The target was an acylphosphatase from a Thermoplasmata archaeon.

Target sequence: MTASGRVDEVGVRLVFTGRVQGVYFRMNTKEEALRLGLRGWVRNLPDGRVEAWVEGDRRAVGQLLEYCQGDIPNAQVDMVDMEEGTISGDYPSFEIRM

Starting nanobody, numbered sequentially along the chain: QVQLQESGGGLVQAGGSLRLSCAASGRTSSIQAMGWFRQAPGKEREFVAAITWLLDFTNYADSVKGRFTISRDNAKNTVYLQMNSLKPEDTAVYYCAAIVRLSKTYKASYWGQGTQVTVSS

A model of the two together, with the target as the first chain:
């Protein structure tokens, strides 16, 4: 028997709007992404938002999104923009990008 | 530009079950999440449940956790709400919502016309 979706990876671009810079948002995002086995990067944008590219298991990506919206101390996420993209294979780990 | 069609409402005894459906059509590629809100007579519309389109991430109002389950069928652009252990206080018009930008409140961009759920004791 085969259970479709068990090898079910996704790549998504996330943009977080709110109080997300100067509150260790990127560091907390990286730590949780690594715990979840996710790959990609997170960076501050010049306009005050935070952008991430996240690849890996679909459920784990959802868990990271939930964590970032509600569990990062002193941060407040007001909006998230999400867009599916193509997994590139170029990210061996998860990094803060400048 | 997105149309939402609910179905599955009706009259049911307390303790019973209903399954609501909501089919999305039109420019559905912009949808990030779909969900359900409800409005009882004389009350404000309140959040019930939502599911993200891409990630299957779900959220529920505290009052329905453990009794209601939201799910989706990607091929049909349809979201479902399985409502079990229904109580008279679940009586309301249930509205399907489509969300094009995620927020903590699941602010809806498009609404369905609503379907009545009535739970009798």
């Amino acid at each position: 028997m085969t259970a479709s979706g068990r090898v079910d990876e996704v790549g998504v671009r996330l943009v977080f709007t709110g109080r997300v810079q100067g509150v260790y948002f990127r560091m907390n995002t990286k730590e949780e992404a690594l715990r979840l086995g996710l790959r990609g990067w997170v960076r501050n944008l010049p306009d005050g938002r935070v952008e991430a590219w996240v690849e890996g298991d679909r459920r784990a990506v959802g868990q990271l999104l939930e964590y970032c919206q509600g569990d990062i101390p002193n941060a407040q996420v007001d909006m998230v923009d999400m867009e599916e993209g193509t997994i590139s294979g170029d990210y061996p780990s998860f990094e803060i990008r400048m | 530009q997105v149309q939402l069609q609910e179905s599955g409402g009706g009259l049911v005894q307390a303790g019973g079950s209903l399954r609501l459906s909501c089919a999305a059509s039109g420019r559905t590629s912009s949808i990030q999440a779909m969900g359900w809100f409800r409005q009882a007579p004389g009350k404000e519309r309140e959040f019930v449940a939502a599911i993200t389109w891409l990630l299957d991430f779900t959220n529920y109002a505290d009052s329905v956790k453990g009794r209601f389950t939201i799910s989706r069928d990607n091929a049909k652009n349809t979201v479902y709400l399985q409502m079990n252990s229904l109580k008279p206080e679940d009586t309301a018009v249930y509205y399907c919502a489509a969300i094009v930008r995620l927020s903590k409140t699941y602010k809806a961009s498009y609404w369905g016309q609503g379907t009545q759920v009535t739970v009798s004791s």

All structures and binding effects described here were computed, and none was measured.

The first variant carried L54K/L102W. Binder Leu54, in CDR2, had rested against target Val10, Val12, Met82 and Glu84, with a backbone hydrogen bond to Arg58. Binder Leu102, in CDR3, had hydrogen-bonded backbone to backbone with target Val80. The variant ranked far worse than the starting design, and no reliable binding mode was found. A charge in a largely nonpolar patch or a bulky indole beside the target strand could have been responsible.

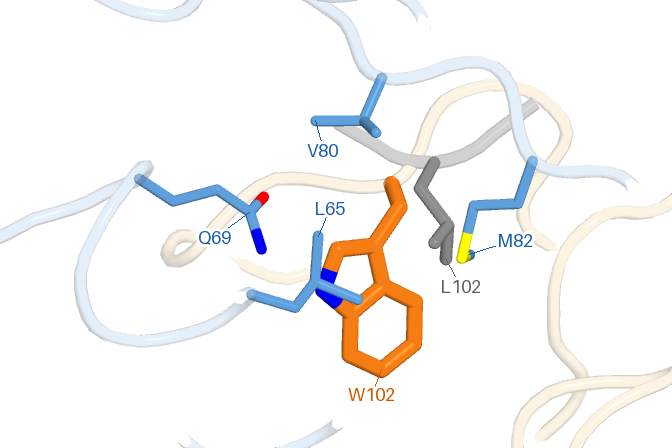
L102W is shown near target Leu65, Gln69, Val80 and Met82, with the old side chain gray, the new one orange and target residues blue. Each close-up shows one of several predicted models, with close polar atoms joined by dashes; the discussion ignores those that don't recur across predictions.

L55F/R101L replaced binder Leu55, which touched target Val61, Gly62 and Met82, and binder Arg101, which lay against target Met79 and formed a salt bridge with Asp81. The ranking was about unchanged, and the starting design was kept. In a shifted pose, Phe55 met target Arg58, Val61, Gly62 and Leu65, while Leu101 met Gln69, Val77, Asp78 and Met79. Binder Arg27 took over the Met79 contact and the Asp81 salt bridge, and binder Ser29 hydrogen-bonded to Asp81. These gains may have offset the loss of the Leu102 backbone bond and of binder Phe57's contact with target Glu66.

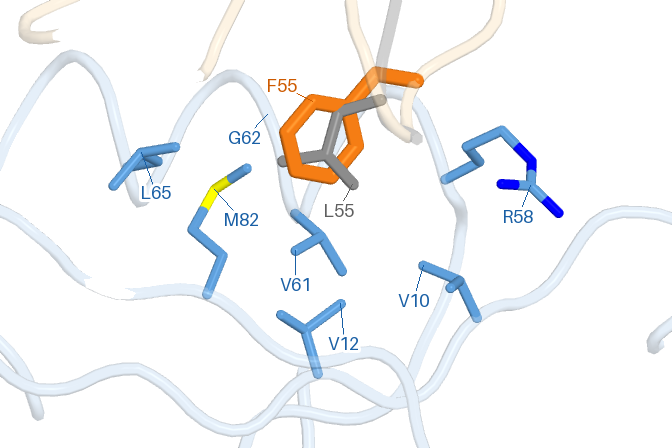
L55F is shown with target Arg58, Val61, Gly62, Leu65 and Met82.

R101I/S103D changed two CDR3 residues that lay against target Met79, with Arg101 also pairing with Asp81. It underperformed the starting design in silico and gave no dependable pose. Removing a positive charge and adding a negative one near target Asp78 and Asp81 was plausibly unfavorable.

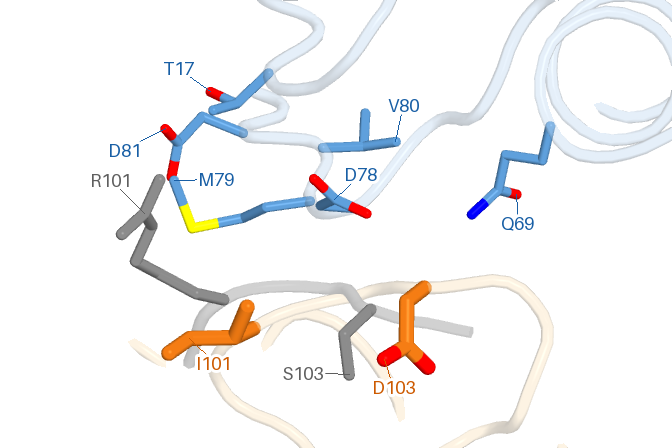
R101I/S103D is shown with target Asp78, Met79, Val80 and Asp81.

In F57Y/K104P, the residues replaced were CDR2 Phe57, which contacted target Glu66, and CDR3 Lys104, which only grazed target Gln69. The result was a large predicted gain, and this variant became the running best. Tyr57 lay along the target helix at Gly62, Gln63 and Glu66, Pro104 settled against target Gln69 and Val77, and binder Leu102 gained contact with target Met82. The hydroxyl may have suited the polar helix surface, and proline may have stiffened the loop, but their contributions were not separated.

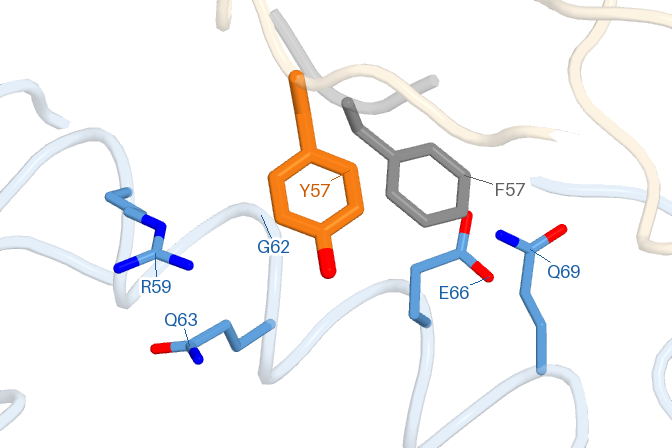
F57Y is shown with target Gly62, Gln63 and Glu66.

L102W/S103I was made on this new background, where binder Leu102 touched target Val80 and Met82 and Ser103 lightly brushed Gln69, Asp78 and Met79. The calculation strongly disfavored it, and the binder could not be placed with confidence. Both variants containing Trp102 had now lost their pose, suggesting limited room there, although each carried a second mutation.

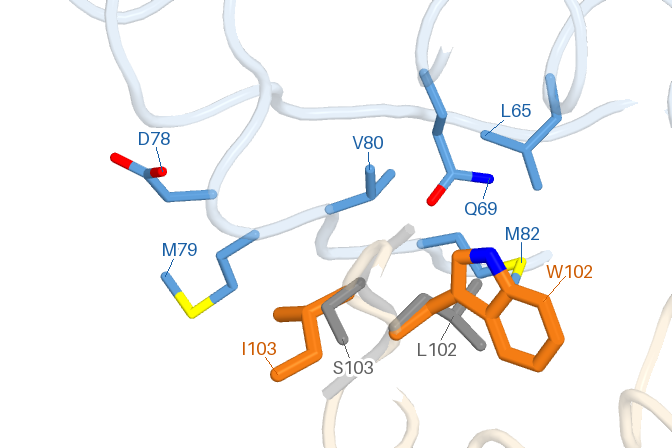
L102W/S103I is shown with target Gln69, Asp78, Met79, Val80 and Met82.

L54V/P104N altered both loops, replacing binder Leu54 at target Val10, Val12, Met82 and Glu84, and binder Pro104 at Gln69 and Val77. It ranked far below the running best, without a credible complex. Valine may have been too short for its patch, and asparagine offered neither proline's rigidity nor its nonpolar ring.

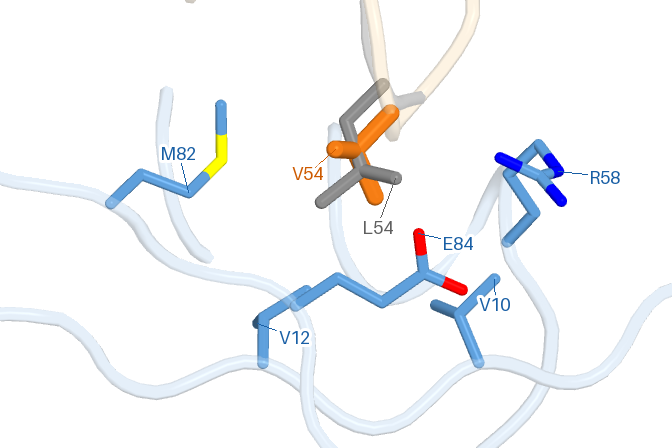
L54V is shown with target Val10, Val12, Arg58, Met82 and Glu84.

Y57F/R101G removed the hydroxyl from binder Tyr57, which lay against target Gly62, Gln63 and Glu66, and the side chain of Arg101, which engaged target Met79 and Asp81. A large predicted loss followed, and the pose became uncertain. Phe57 had supported a pose in the starting design, so the missing salt bridge and the flexibility of glycine were plausible causes, though neither was isolated.

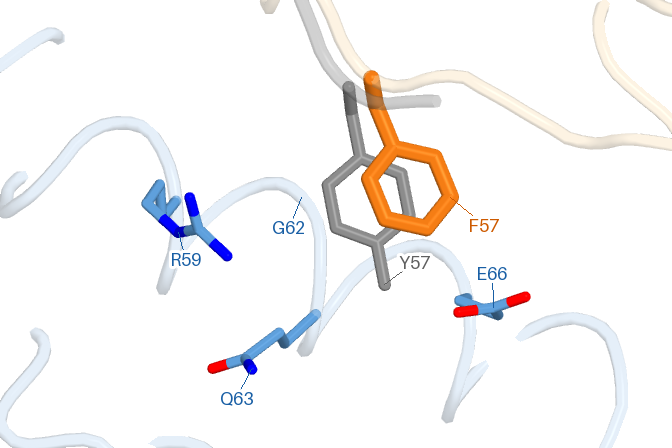
Y57F is shown with target Arg59, Gly62, Gln63 and Glu66.

The single mutation T52L changed a CDR2 residue that made only glancing contact with target Met82. It outperformed the running best in silico and was carried forward. Leu52 was likewise only marginally in contact, now with target Leu65. A more hydrophobic residue may have suited this nonpolar neighborhood, but the contacts did little to explain the gain.

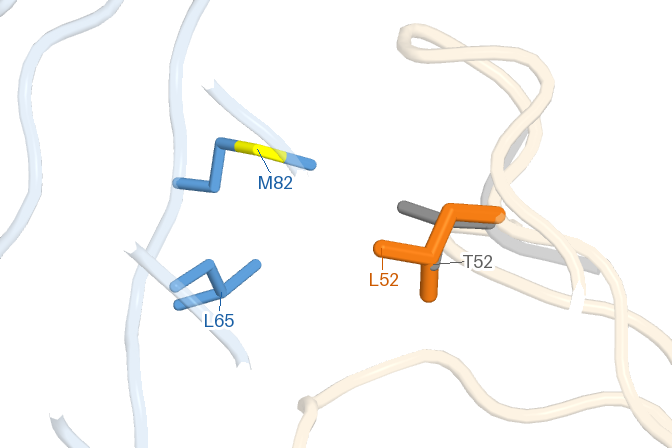
T52L is shown with target Leu65 and Met82.

L52I/Y106F then replaced binder Leu52, at the fringe of target Leu65, and CDR3 Tyr106, which had no persistent target contact. The calculation favored this variant, making it the running best. Ile52 skimmed target Leu65 and Met82, while Phe106 still made no lasting contact. The interface offered no clear explanation, and neither mutation could be credited alone.

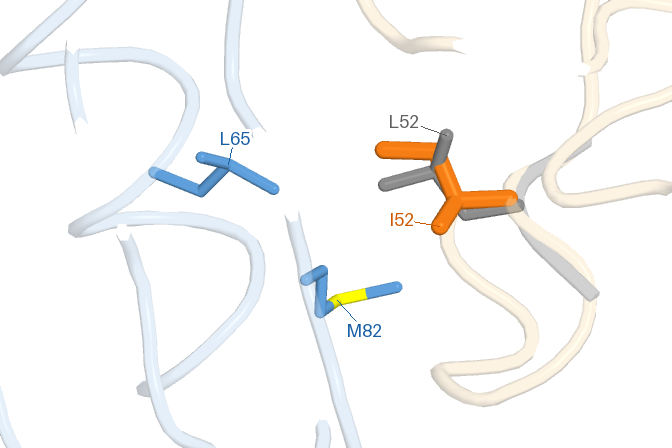
L52I is shown with target Leu65 and Met82.

Q32I/L54I combined a change at CDR1 Gln32, which just reached target Met82, with one at binder Leu54, which now touched Val10, Met82 and Glu84. It ranked worse than the running best. Ile32 remained peripheral, and Ile54 kept the backbone bond to target Arg58 and the contacts with Met82 and Glu84 but no longer reached Val10. Binder Leu55 also lost target Arg58 and Met82, and Tyr57 lost its packing against Glu66. Branching close to the backbone at position 54 may have unsettled CDR2.

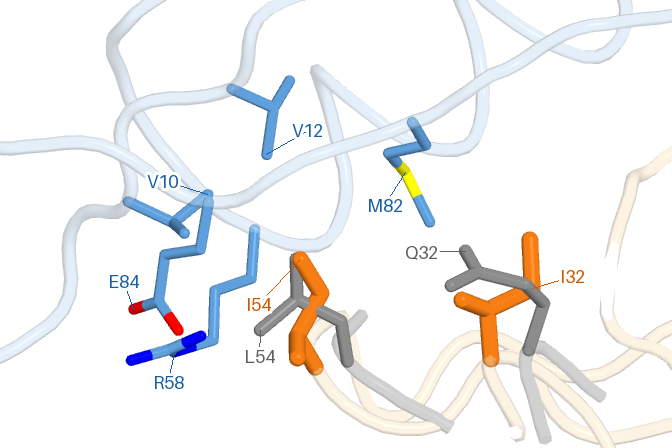
Q32I/L54I is shown with target Val10, Val12, Arg58, Met82 and Glu84.

L55Y/P104T exchanged binder Leu55, by then nestled among target Arg58, Val61 and Met82, and binder Pro104, which rested on Gln69 and Val77. This variant underperformed by a wide margin in silico, and no trustworthy pose emerged. Because Phe55 had been tolerated in a shifted pose, ring size alone was an incomplete explanation. The added hydroxyl or the loss of proline may have mattered.

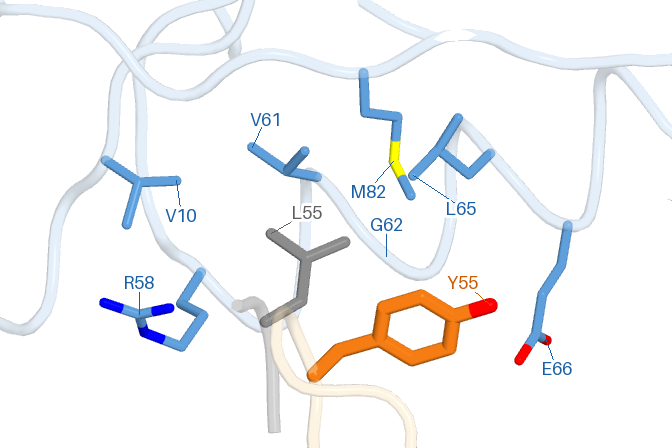
L55Y is shown with target Arg58, Val61, Gly62, Leu65 and Met82.

L55Q changed only binder Leu55, with its contacts to target Arg58, Val61 and Met82. The predicted loss was large, and the binding mode was unresolved. Glutamine is close to leucine in size but polar, so this result suggested that the site between the target's helix and strand needed a hydrophobic side chain.

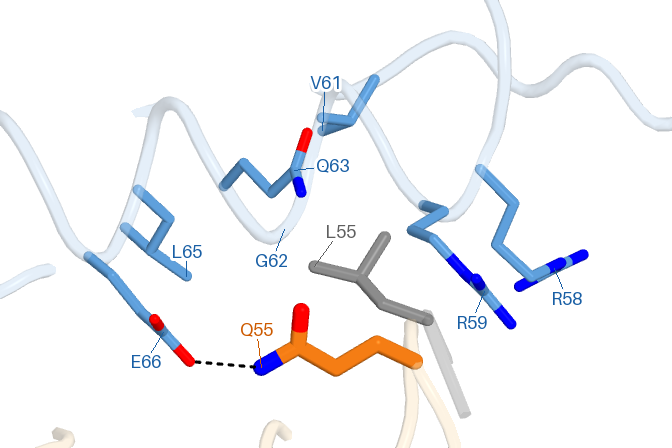
L55Q is shown with target Arg58, Val61, Gly62 and Leu65.

L55V/S103I replaced the same leucine together with binder Ser103, which sat loosely beside target Gln69, Asp78 and Met79. It ranked far worse and had no well-defined pose. Valine preserved hydrophobicity but may have lacked the necessary reach. Ile103 had also appeared in an earlier large loss, so either mutation could have been the cause.

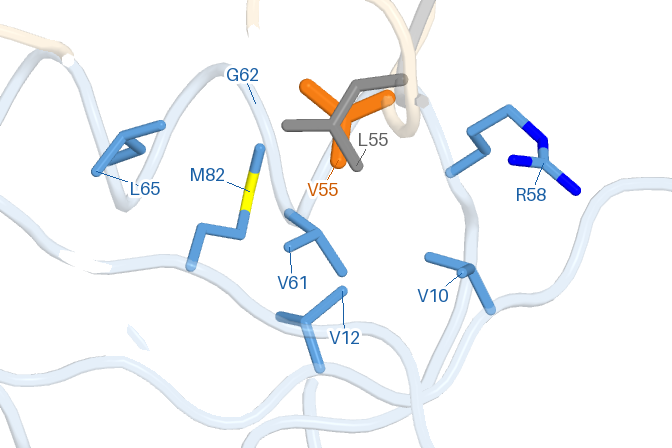
L55V is shown with target Arg58, Val61, Gly62 and Met82.

P104E placed a carboxylate where binder Pro104 had lain against target Gln69 and Val77. The calculation disfavored it relative to the running best. Glu104 made only faint contact with target Gln69 and Gly70 and no longer reached Val77. A flexible, charged side chain probably fitted this spot less well than the compact ring.

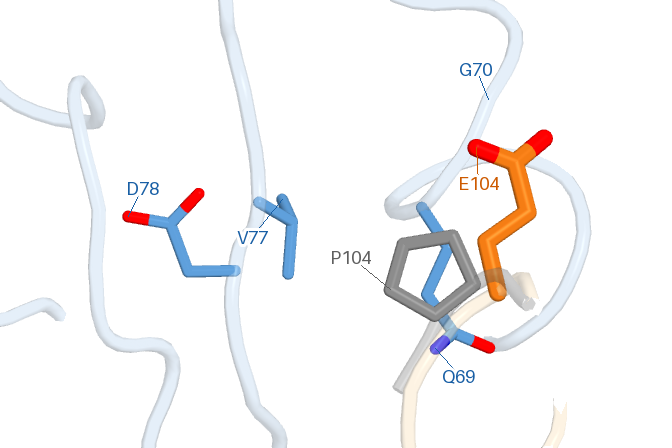
P104E is shown with target Gln69, Gly70, Val77 and Asp78.

P104H put an imidazole in place of the same proline beside target Gln69 and Val77. This brought a predicted loss. His104 retained only slight contact with those residues, and binder Asn59 lost a hydrogen bond to target Glu66. Together with the glutamate result, this suggested that proline's shape or backbone constraint helped seat the loop.

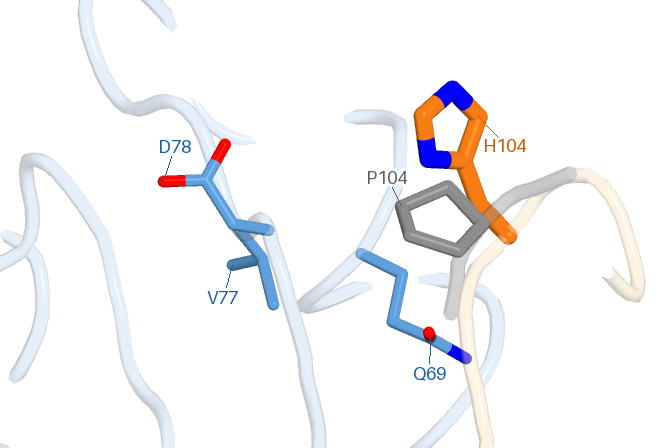
P104H is shown with target Gln69, Val77 and Asp78.

L102P/P104N replaced binder Leu102, which bonded to the backbone of target Val80 and touched Val80 and Met82, along with Pro104 at Gln69 and Val77. The variant was heavily disfavored by the calculation. Pro102 only grazed target Asp81, and Asn104 only grazed Met79. Binder Tyr57 moved from target Glu66 toward Arg59, Leu54 lost Val10, and Arg101 lost Met79. Proline lacks a backbone NH and restricts the chain, which may have disrupted pairing with the target strand, although the change at position 104 probably contributed too.

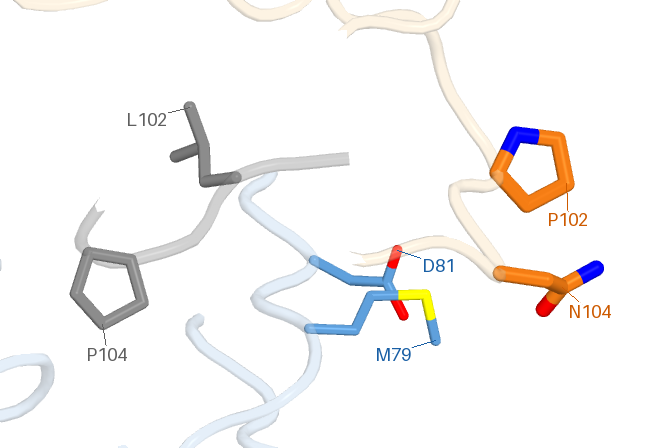
L102P/P104N is shown with target Met79 and Asp81, with the old binder superimposed on the new pose.

Y57L removed the aromatic ring of binder Tyr57, which covered target Gly62, Gln63 and Glu66 and at this stage also hydrogen-bonded to Glu66. It underperformed in silico. Leu57 kept contact with target Gly62 and Glu66 but lost Gln63 and the hydrogen bond, and binder Leu55 lost target Arg58. The broad ring and its hydroxyl appeared better suited to this helix face.

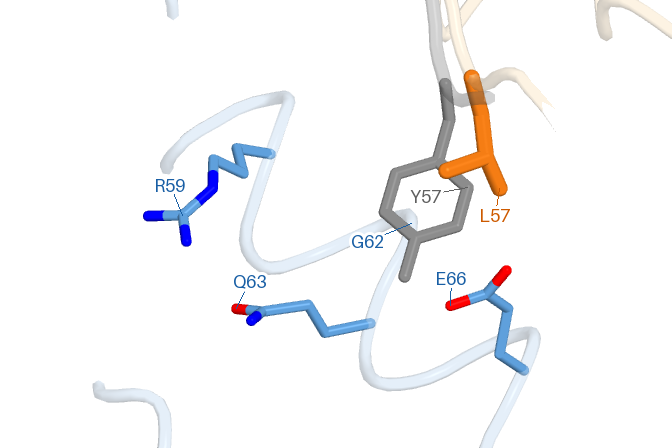
Y57L is shown with target Arg59, Gly62, Gln63 and Glu66.

L55I/S103Y changed binder Leu55, set against target Arg58, Val61 and Met82, and binder Ser103, at the edge of Gln69, Asp78 and Met79. It ranked far worse than the running best. Ile55 touched target Val10 and Val61, and Tyr103 reached Leu65, Gln69 and Val80. Binder Gln32 gained a hydrogen bond to the target Met82 backbone, and Leu54 traded target Val10 for Glu83. However, the Arg101 salt bridge to target Asp81 and the Pro104 contact with Gln69 disappeared. The bulky tyrosine or the reshaped side chain at position 55 may have displaced the loops at a cost the new contacts did not repay.

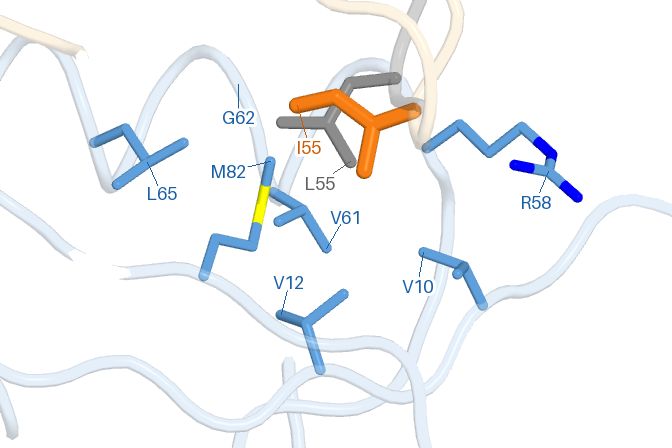
L55I is shown with target Val10, Arg58, Val61 and Met82.

The best design overall was the one produced by L52I/Y106F. It carried T52I/F57Y/K104P/Y106F relative to the start, ranked far better than the starting design, and had a confidently predicted interface.

Final sequence: QVQLQESGGGLVQAGGSLRLSCAASGRTSSIQAMGWFRQAPGKEREFVAAIIWLLDYTNYADSVKGRFTISRDNAKNTVYLQMNSLKPEDTAVYYCAAIVRLSPTFKASYWGQGTQVTVSS

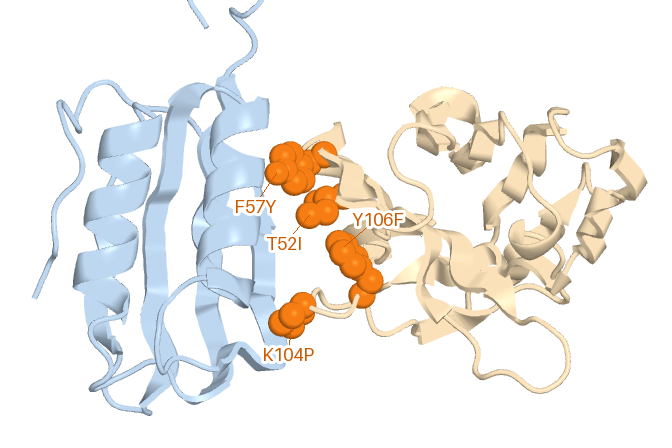
The whole final complex is shown with the target pale blue, the binder pale orange and the side chains that differ from the start as orange spheres.

Taken together, the predictions favored a binder that engaged the target's helix and neighboring strands through CDR2 and CDR3. In CDR2, they favored leucine at position 54, against target Val10, Met82 and Glu84 with a backbone bond to Arg58, and hydrophobic leucine at 55, against Arg58, Val61 and Met82. Tyrosine at 57 suited the helix face and joined binder Asn59 in hydrogen bonding to target Glu66. A hydrophobic residue at 52 was favored despite little direct contact. In CDR3, the preferred arrangement was Arg101 paired with target Asp81, Leu102 bonded to the backbone of Val80, a small serine at 103, and Pro104 against Gln69 and Val77.

The clearest changes to avoid, each tested alone, were polar glutamine at binder position 55, leucine at 57, and glutamate or histidine at 104. Evidence from paired mutations was less certain. It argued against charged or β-branched residues at 54, β-branched residues at 55, tryptophan or proline at 102, bulky or acidic residues at 103, and removing Arg101 without another partner for target Asp81.